The target was MlaB from Tepidiphilus, the STAS-domain component of the Mla ABC-type transporter.

Target sequence: MSASGQALRVPLEGRIDLRSVTGFLDRWPEGVAAGSRVLVDASGVSGCDSSLVALLIDWLRRARRCGAMIEIAGLPHQALALAQLYGVDTLLPLAPEPSGT

Starting minibinder: SKEKIEFLINYLAMYAKMVEKIVDKIDSYSLEAVEELLDAVKYHLEFTQEAMDKLKEEFGEDDEDYKEYIKKLEKIFKKLEKAKKKLEKYIKNN

Predicted structure:
Amino acid sequence: MSASGQALRVPLEGRIDLRSVTGFLDRWPEGVAAGSRVLVDASGVSGCDSSLVALLIDWLRRARRCGAMIEIAGLPHQALALAQLYGVDTLLPLAPEPSGT
Amino acid sequence: SKEKIEFLINYLAMYAKMVEKIVDKIDSYSLEAVEELLDAVKYHLEFTQEAMDKLKEEFGEDDEDYKEYIKKLEKIFKKLEKAKKKLEKYIKNN
Repeated sequence: MSASGQALRVPLEGRIDLRSVTGFLDRWPEGVAAGSRVLVDASGVSGCDSSLVALLIDWLRRARRCGAMIEIAGLPHQALALAQLYGVDTLLPLAPEPSGT
Repeated sequence: SKEKIEFLINYLAMYAKMVEKIVDKIDSYSLEAVEELLDAVKYHLEFTQEAMDKLKEEFGEDDEDYKEYIKKLEKIFKKLEKAKKKLEKYIKNN
């Protein structure tokens, strides 16, 4: 990591579903601006439904509006499958899956 | 908060639209997938009703945002109820 390549990390943890997803809306970091890089780390998500996909799409829209870059790491297989079912998987900027899990 | 409820309404509208598309092509899915979808639709119906009940409890009927939110949620609820009935009928017949 260099100073010019430093990302704002957004960890997601626990169950993110219809009943909990709104509690994660505030996790979008303050100070995101043009040229910022945001890394959403979903490796801690223990369960989800399609509302997680909606959250990520909302954050993509925020990043696009301000000229920030966003990448998603560790997306649960269930969330990826739901994104594929809804036809929005190609919109998600996914990082390679972390090895070993 | 208004940001949270607007996010939920937008999600529920998108969800209902996607369920309608799946139901339109229901023969393309395994019975197991249809049964899983029915469970998910029932869960979203319960949540939508709870959201409407909570809005009625927290806001006065004269609030313009409340009226708009309730109208949207009622429309979503009706779409999901219709989908639920189609899914149940399909499962019964297969």

Every structure and effect described here was computed, and none was confirmed by experiment.

We began with Y15I, on the binder's first helix, where Tyr15 grazed the target's Ser50 and Tyr86. The predicted effect was negative. Isoleucine still grazed both, but the binder's Ile22 lost target Leu85, and its His44 lost target Leu18. Swapping a ring for a branched side chain may have shifted how the helices sat.

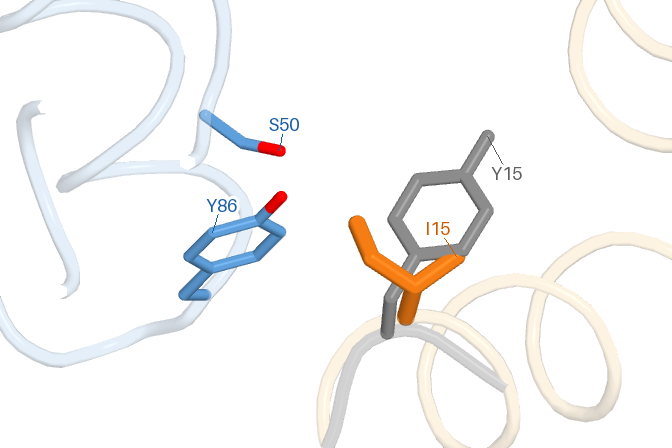
Y15I beside target Ser50 and Tyr86, with the old side chain in gray, the new one in orange and target residues in blue. Each close-up shows one of several predicted models, with close polar atoms joined by dashes; the text counts only contacts that most of the models share.

The starting design thus remained the template, our running best, and next received K4P + F7L. Lys4 lay against target Thr22 and Leu25, and Phe7 against Val21, Leu25, Ala54 and Leu55. This candidate underperformed badly in silico, and could not be placed reliably on the target. Proline can disrupt a helix, and leucine might underfill that hydrophobic patch, so either could have been responsible.

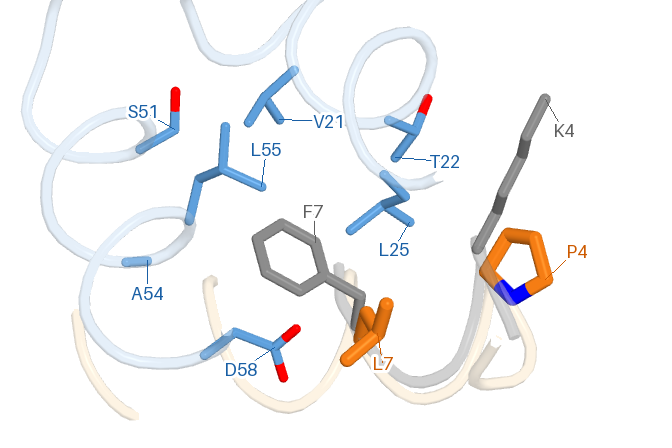
K4P + F7L laid onto the template's pose, near target Val21, Thr22, Leu25, Ala54 and Leu55.

Then came Y15T + M18W, replacing the lightly engaged Tyr15 and a methionine that rested on target Tyr86. The pair underperformed in silico. Trp18 reached the target's Ile57 and Val88 as well as Tyr86, and the binder's Met14 and Ile22 gained contacts too. But Thr15 had no stable partner, and the binder's Tyr43 and Phe47 stopped packing on target Arg19. Gains on one side apparently failed to repay losses on the other.

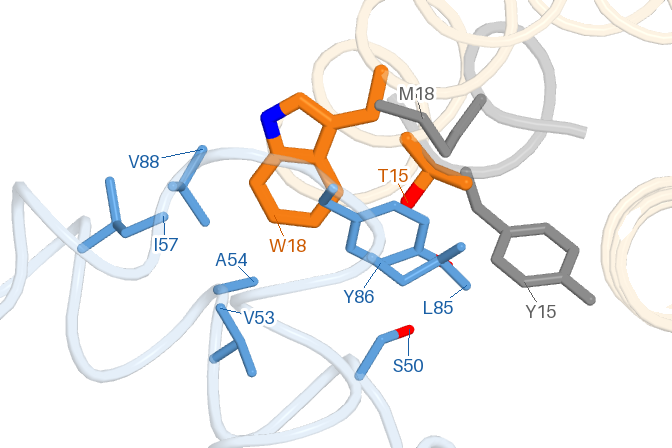
Y15T + M18W with target Ser50, Ile57, Tyr86 and Val88 among the surrounding residues.

F7L + F47R changed a phenylalanine on each of the first two helices: Phe7 on its hydrophobic patch, and Phe47 against target Leu18 and Arg19. The predicted effect was strongly negative, and no dependable pose emerged. Besides removing two rings, this potentially brought a positive charge up to the target's arginine.

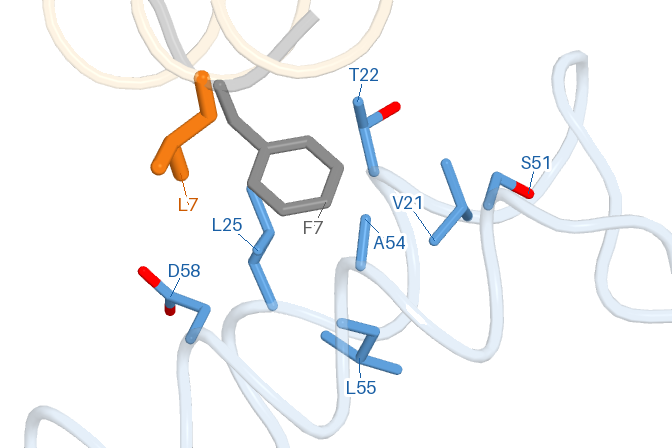
F7L overlaid on the template's pose, by target Val21, Leu25, Ala54 and Leu55.

In F7I + Y43E, the same Phe7 was changed along with Tyr43, which also leaned on target Leu18 and Arg19. The candidate underperformed by a wide margin in silico, again with no trustworthy placement. Loss of Phe7 was becoming the common suspect, although it had always come with another mutation.

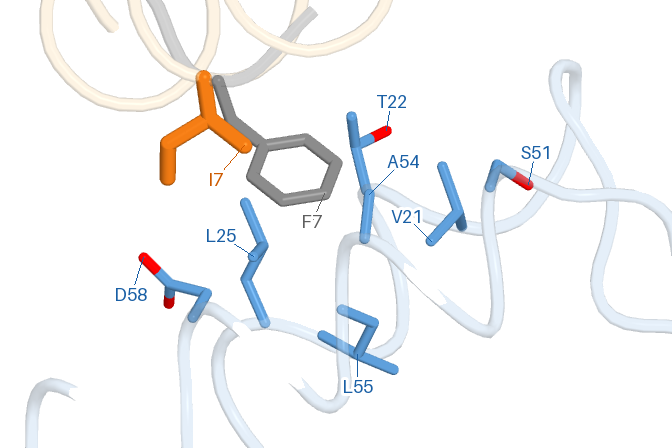
F7I superimposed on the template's pose, near target Val21, Leu25, Ala54 and Leu55.

We moved along the first helix to L8W + Y11V. Leu8 touched target Thr22, while Tyr11 packed against Leu18, Ser50, Ser51 and Ala54 and hydrogen-bonded to Ser50. Here the predicted effect was large and negative. Trp8 kept Thr22, but Val11 held only Ser51 and Ala54, and the binder's Lys4 slipped off target Leu25. Valine was perhaps too short to reach Leu18, though the bulky tryptophan may also have interfered.

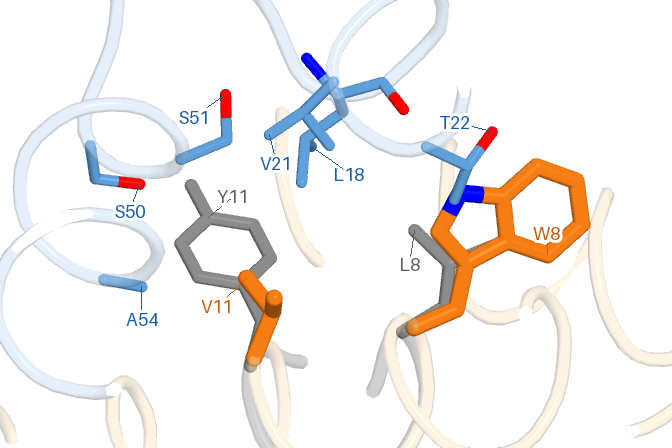
L8W + Y11V facing target Leu18, Thr22, Ser50, Ser51 and Ala54.

K21R + A33T altered a residue on each of the first two helices, neither in regular contact with the target. This candidate outperformed the template in silico and took its place. Arg21 now brushed the target's Leu85, Tyr86 and Gly87, and Thr33 brushed Leu85. The larger side chains may have extended the rim of the interface, but such faint contacts explained little.

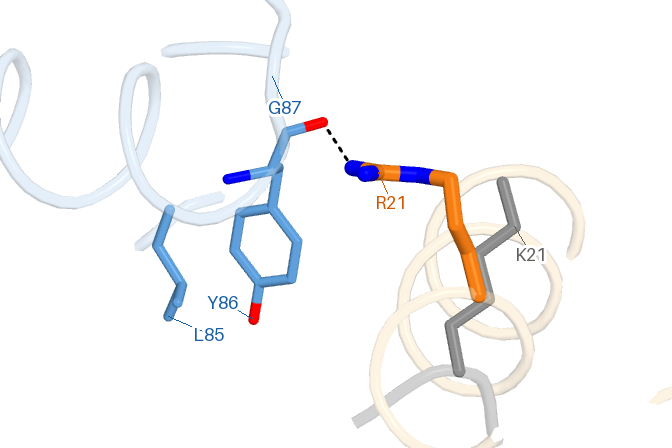
K21R next to target Leu85, Tyr86 and Gly87.

On this new template, K4M replaced the lysine lying against target Thr22 and Leu25. The predicted effect was neutral, so Lys4 stayed. Methionine touched the same residues, suggesting that the hydrocarbon stretch of the side chain mattered more than its charge.

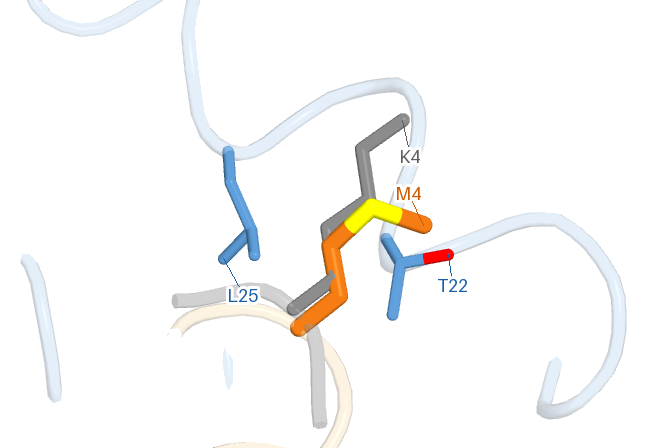
K4M alongside target Thr22 and Leu25.

What about Y43W? In this template, Tyr43 packed on target Leu18 and hydrogen-bonded to Arg19. The mutation had a negative predicted effect. Tryptophan packed against both residues but made no hydrogen bond. That loss may have contributed, or the larger ring may simply have fitted awkwardly.

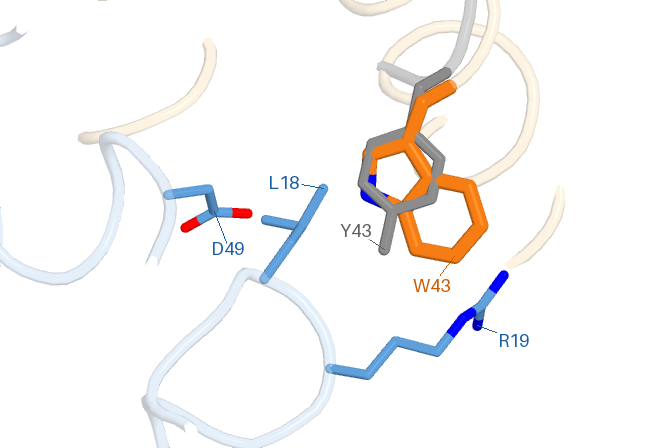
Y43W near target Leu18, Arg19 and Asp49.

The next candidate was E3I + M14W. Glu3 formed a salt bridge with target Arg62 but also sat near the like-charged Asp26, and Met14 only skimmed target Ala54. The predicted effect was positive, and both mutations entered the template. Ile3 lightly touched target Leu25, while Trp14 packed against Tyr86. Relief of charge repulsion and new aromatic packing were both plausible causes, and the pair did not let us separate them.

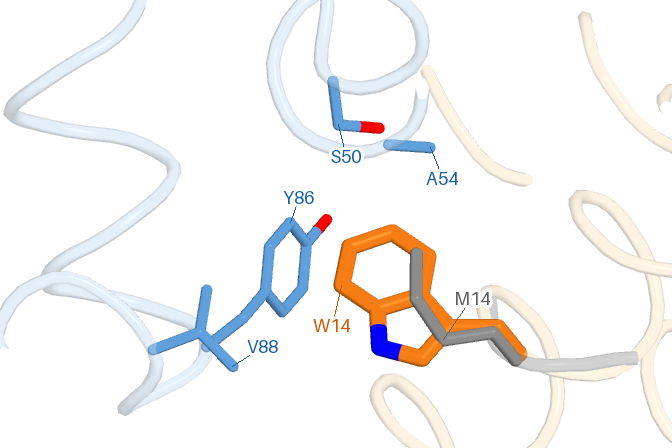
M14W among target Ser50, Ala54, Tyr86 and Val88.

Y11F + Y15W changed neighboring tyrosines: Tyr11, with its packing and its hydrogen bond to target Ser50, and Tyr15, which grazed Ser50 and Tyr86. The candidate underperformed in silico. Phe11 kept the packing without the hydrogen bond, while Trp15 hydrogen-bonded to both Ser50 and Tyr86 and packed on the latter. The contacts gave no clear explanation, and new hydrogen bonds evidently did not guarantee a gain.

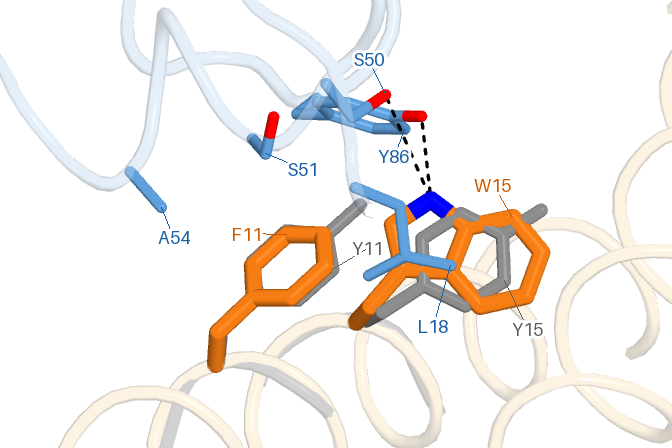
Y11F + Y15W opposite target Leu18, Ser50, Ser51, Ala54 and Tyr86.

On the second helix, E50D shortened the glutamate that formed a salt bridge with target Arg19. Performance in silico was essentially unchanged, and Glu50 was retained. Aspartate made the same bridge, presumably because the flexible arginine could meet either acid.

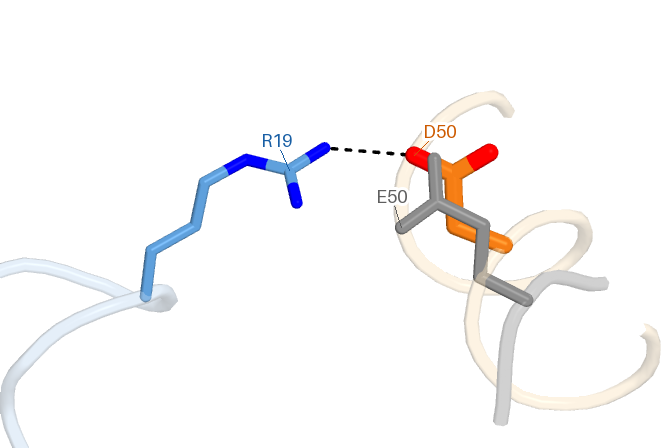
E50D with target Arg19.

Y11L took us back to the tyrosine that lay against target Leu18, Ser50, Ser51 and Ala54 and hydrogen-bonded to Ser50. This single mutation outperformed the template in silico and was carried forward. Leucine gave up Ser50 but kept the other contacts. Meanwhile, the binder's Trp14 gained target Val53 and Ala54, and its Tyr15 settled on Ser50, although Ile22 lost target Tyr86. Leucine probably reached Leu18, as valine had not, while leaving its neighbors more room than a ring did. The hydrogen bond had been dispensable.

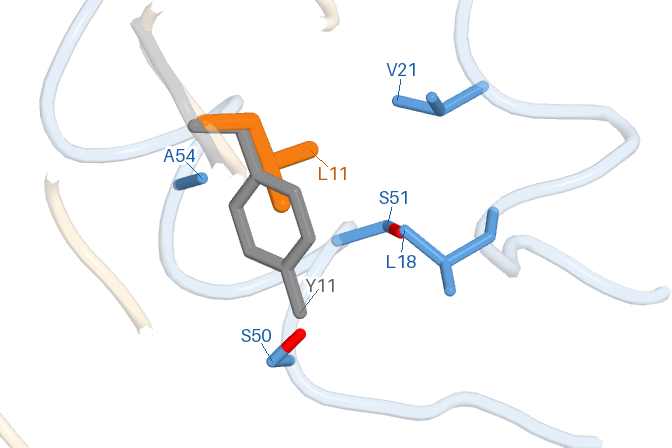
Y11L among target Leu18, Val21, Ser50, Ser51 and Ala54.

We then had Y15F + I22V. Tyr15 by now packed on target Ser50 and Tyr86, and Ile22 on Leu85. The predicted effect was neutral, and neither mutation was kept. Phe15 touched its partners only lightly, while Val22 contacted both Leu85 and Tyr86. The binder's Trp14 gained target Ser50 and its Tyr43 a hydrogen bond to Arg19, but His44 lost its hydrogen bond to Ser50. These exchanges seemed to balance.

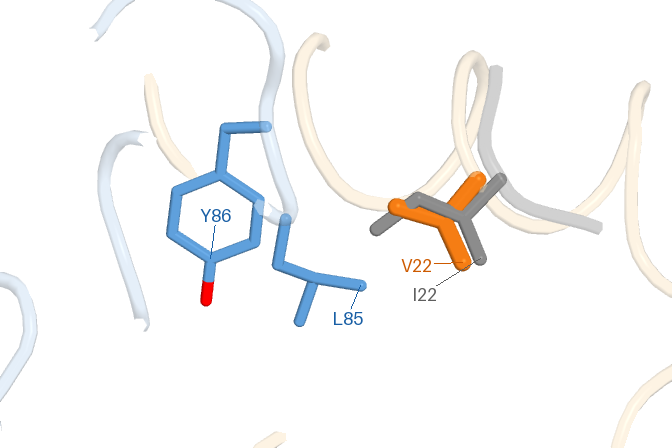
I22V, from the Y15F + I22V candidate, beside target Leu85 and Tyr86.

I22V also appeared alone, trimming the isoleucine on target Leu85. It ran level with the template in silico and was set aside. Valine again added Tyr86, while the binder's Tyr15 lost that contact and His44 lost its hydrogen bond. Comparing the two candidates suggested that the hydroxyl of Tyr15 mattered little.

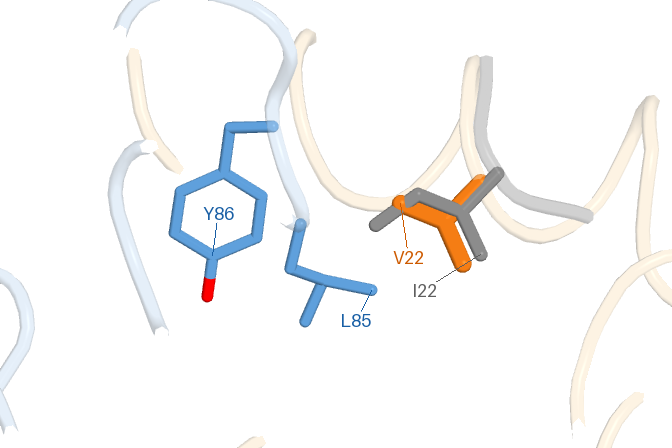
I22V alone, by target Leu85 and Tyr86.

Y43E + F59Y replaced Tyr43, then resting on target Leu18, and a loop phenylalanine with no stable target contact. There was no appreciable predicted effect, and the template stood. Glu43 just grazed Leu18, and Tyr59 found no partner. So position 43 seemed not to need a ring or a hydrogen bond here, which pointed toward bulk as the trouble with Y43W, and toward F7I as the trouble in F7I + Y43E.

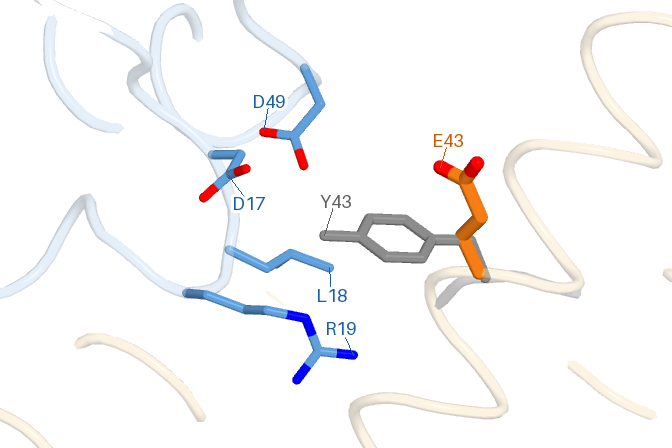
Y43E near target Asp17, Leu18, Arg19 and Asp49.

In L12K + H44F, both positions faced target Leu18. Leu12 touched it lightly, while His44 packed on it and hydrogen-bonded to Ser50. The predicted effect was sharply negative. Lys12 had no lasting contact, and Phe44 packed on Leu18 and Ser50 without the hydrogen bond. Since I22V had lost that bond at no evident cost, a charge near the hydrophobic leucine or crowding by phenylalanine seemed likelier explanations.

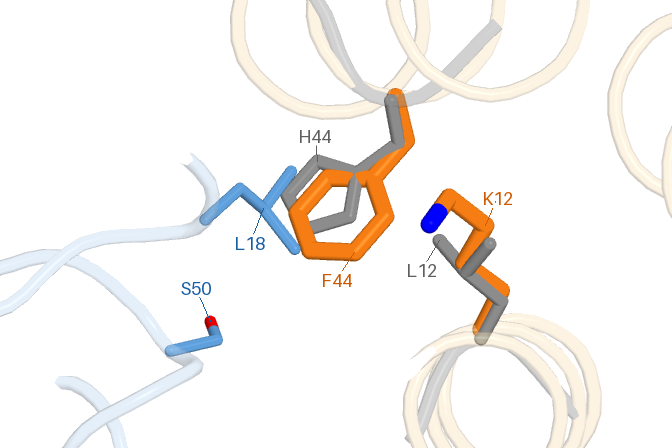
L12K + H44F around target Leu18 and Ser50.

F7V + L11D changed Phe7, now against target Val21, Leu25, Leu55 and Asp58, and Leu11, against Leu18, Ser51 and Ala54. This candidate underperformed severely in silico. Val7 retained only Leu25, and Asp11 merely skimmed Val21, Ser51 and Ala54. The binder's Leu12 and Ile22 gained packing on target Leu18 and Tyr86, respectively, but that apparently could not offset a shrunken hydrophobic anchor and an acid on a largely nonpolar surface.

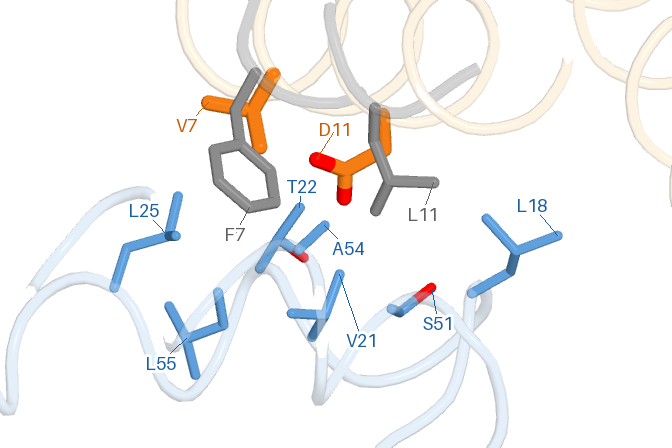
F7V + L11D facing target Leu18, Val21, Leu25, Ser51, Ala54 and Leu55.

Y29L + F47V replaced a loop tyrosine on target Leu85 and the phenylalanine spanning target Leu18 and Arg19. Its predicted effect was heavily negative. Leu29 lost steady contact, and Val47 kept only Leu18. The binder's Leu8 also left target Thr22, though Ile22 gained Tyr86. The smaller side chains probably lacked reach at these separate sites, and we could not tell which loss mattered more.

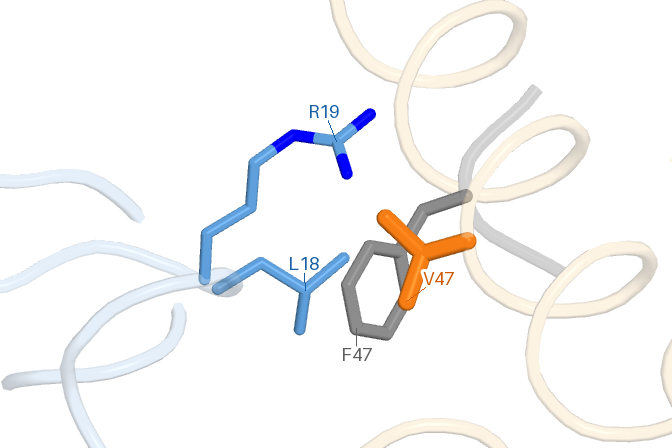
F47V beside target Leu18 and Arg19.

That left the Y11L candidate as the best design overall. It carried E3I + Y11L + M14W + K21R + A33T, far outperformed the starting design in silico, and had a confidently predicted interface.

Final sequence: SKIKIEFLINLLAWYAKMVERIVDKIDSYSLETVEELLDAVKYHLEFTQEAMDKLKEEFGEDDEDYKEYIKKLEKIFKKLEKAKKKLEKYIKNN

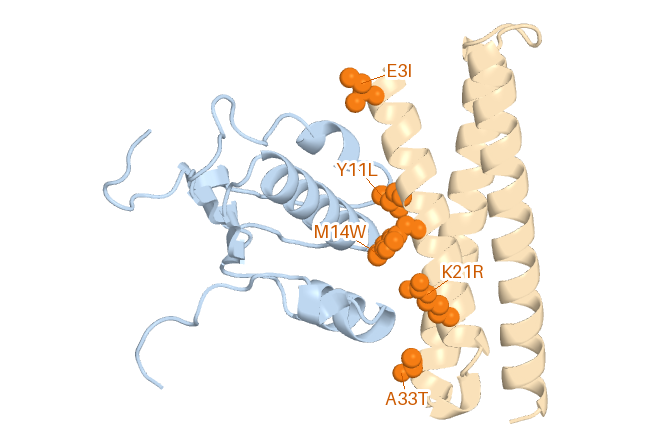
The final complex, with the target in pale blue, the binder in pale orange and side chains that differ from the start as orange spheres.

So what did this target want? The predictions favored a hydrophobic face along the binder's first helix. That meant Phe7 on the target's Val21, Leu25 and Leu55, a medium-sized leucine at position 11 against Leu18, Ser51 and Ala54, and Trp14 over Val53, Ala54 and Tyr86. Position 15 did best with tyrosine or phenylalanine. The binder's Met18, Ile22 and Tyr29 covered target Tyr86 and Leu85, with valine also acceptable at 22. On the second helix, the favored arrangement put His44 and Phe47 against target Leu18, with an acid of either length at position 50 to meet Arg19. Position 4 accepted methionine, and position 43 seemed to accept glutamate.

The predictions disfavored isoleucine at 15 and tryptophan at 43, each tested alone. They also went against every candidate that replaced Phe7 or Phe47, shrank position 11 to valine, or put a charge at 11 or 12. Those warnings came from paired mutations, as did the support for Ile3, Trp14, Arg21 and Thr33, so individual contributions remained uncertain. Overall, the predictions favored hydrophobic side chains sized to fit together over simply adding bulk or hydrogen bonds.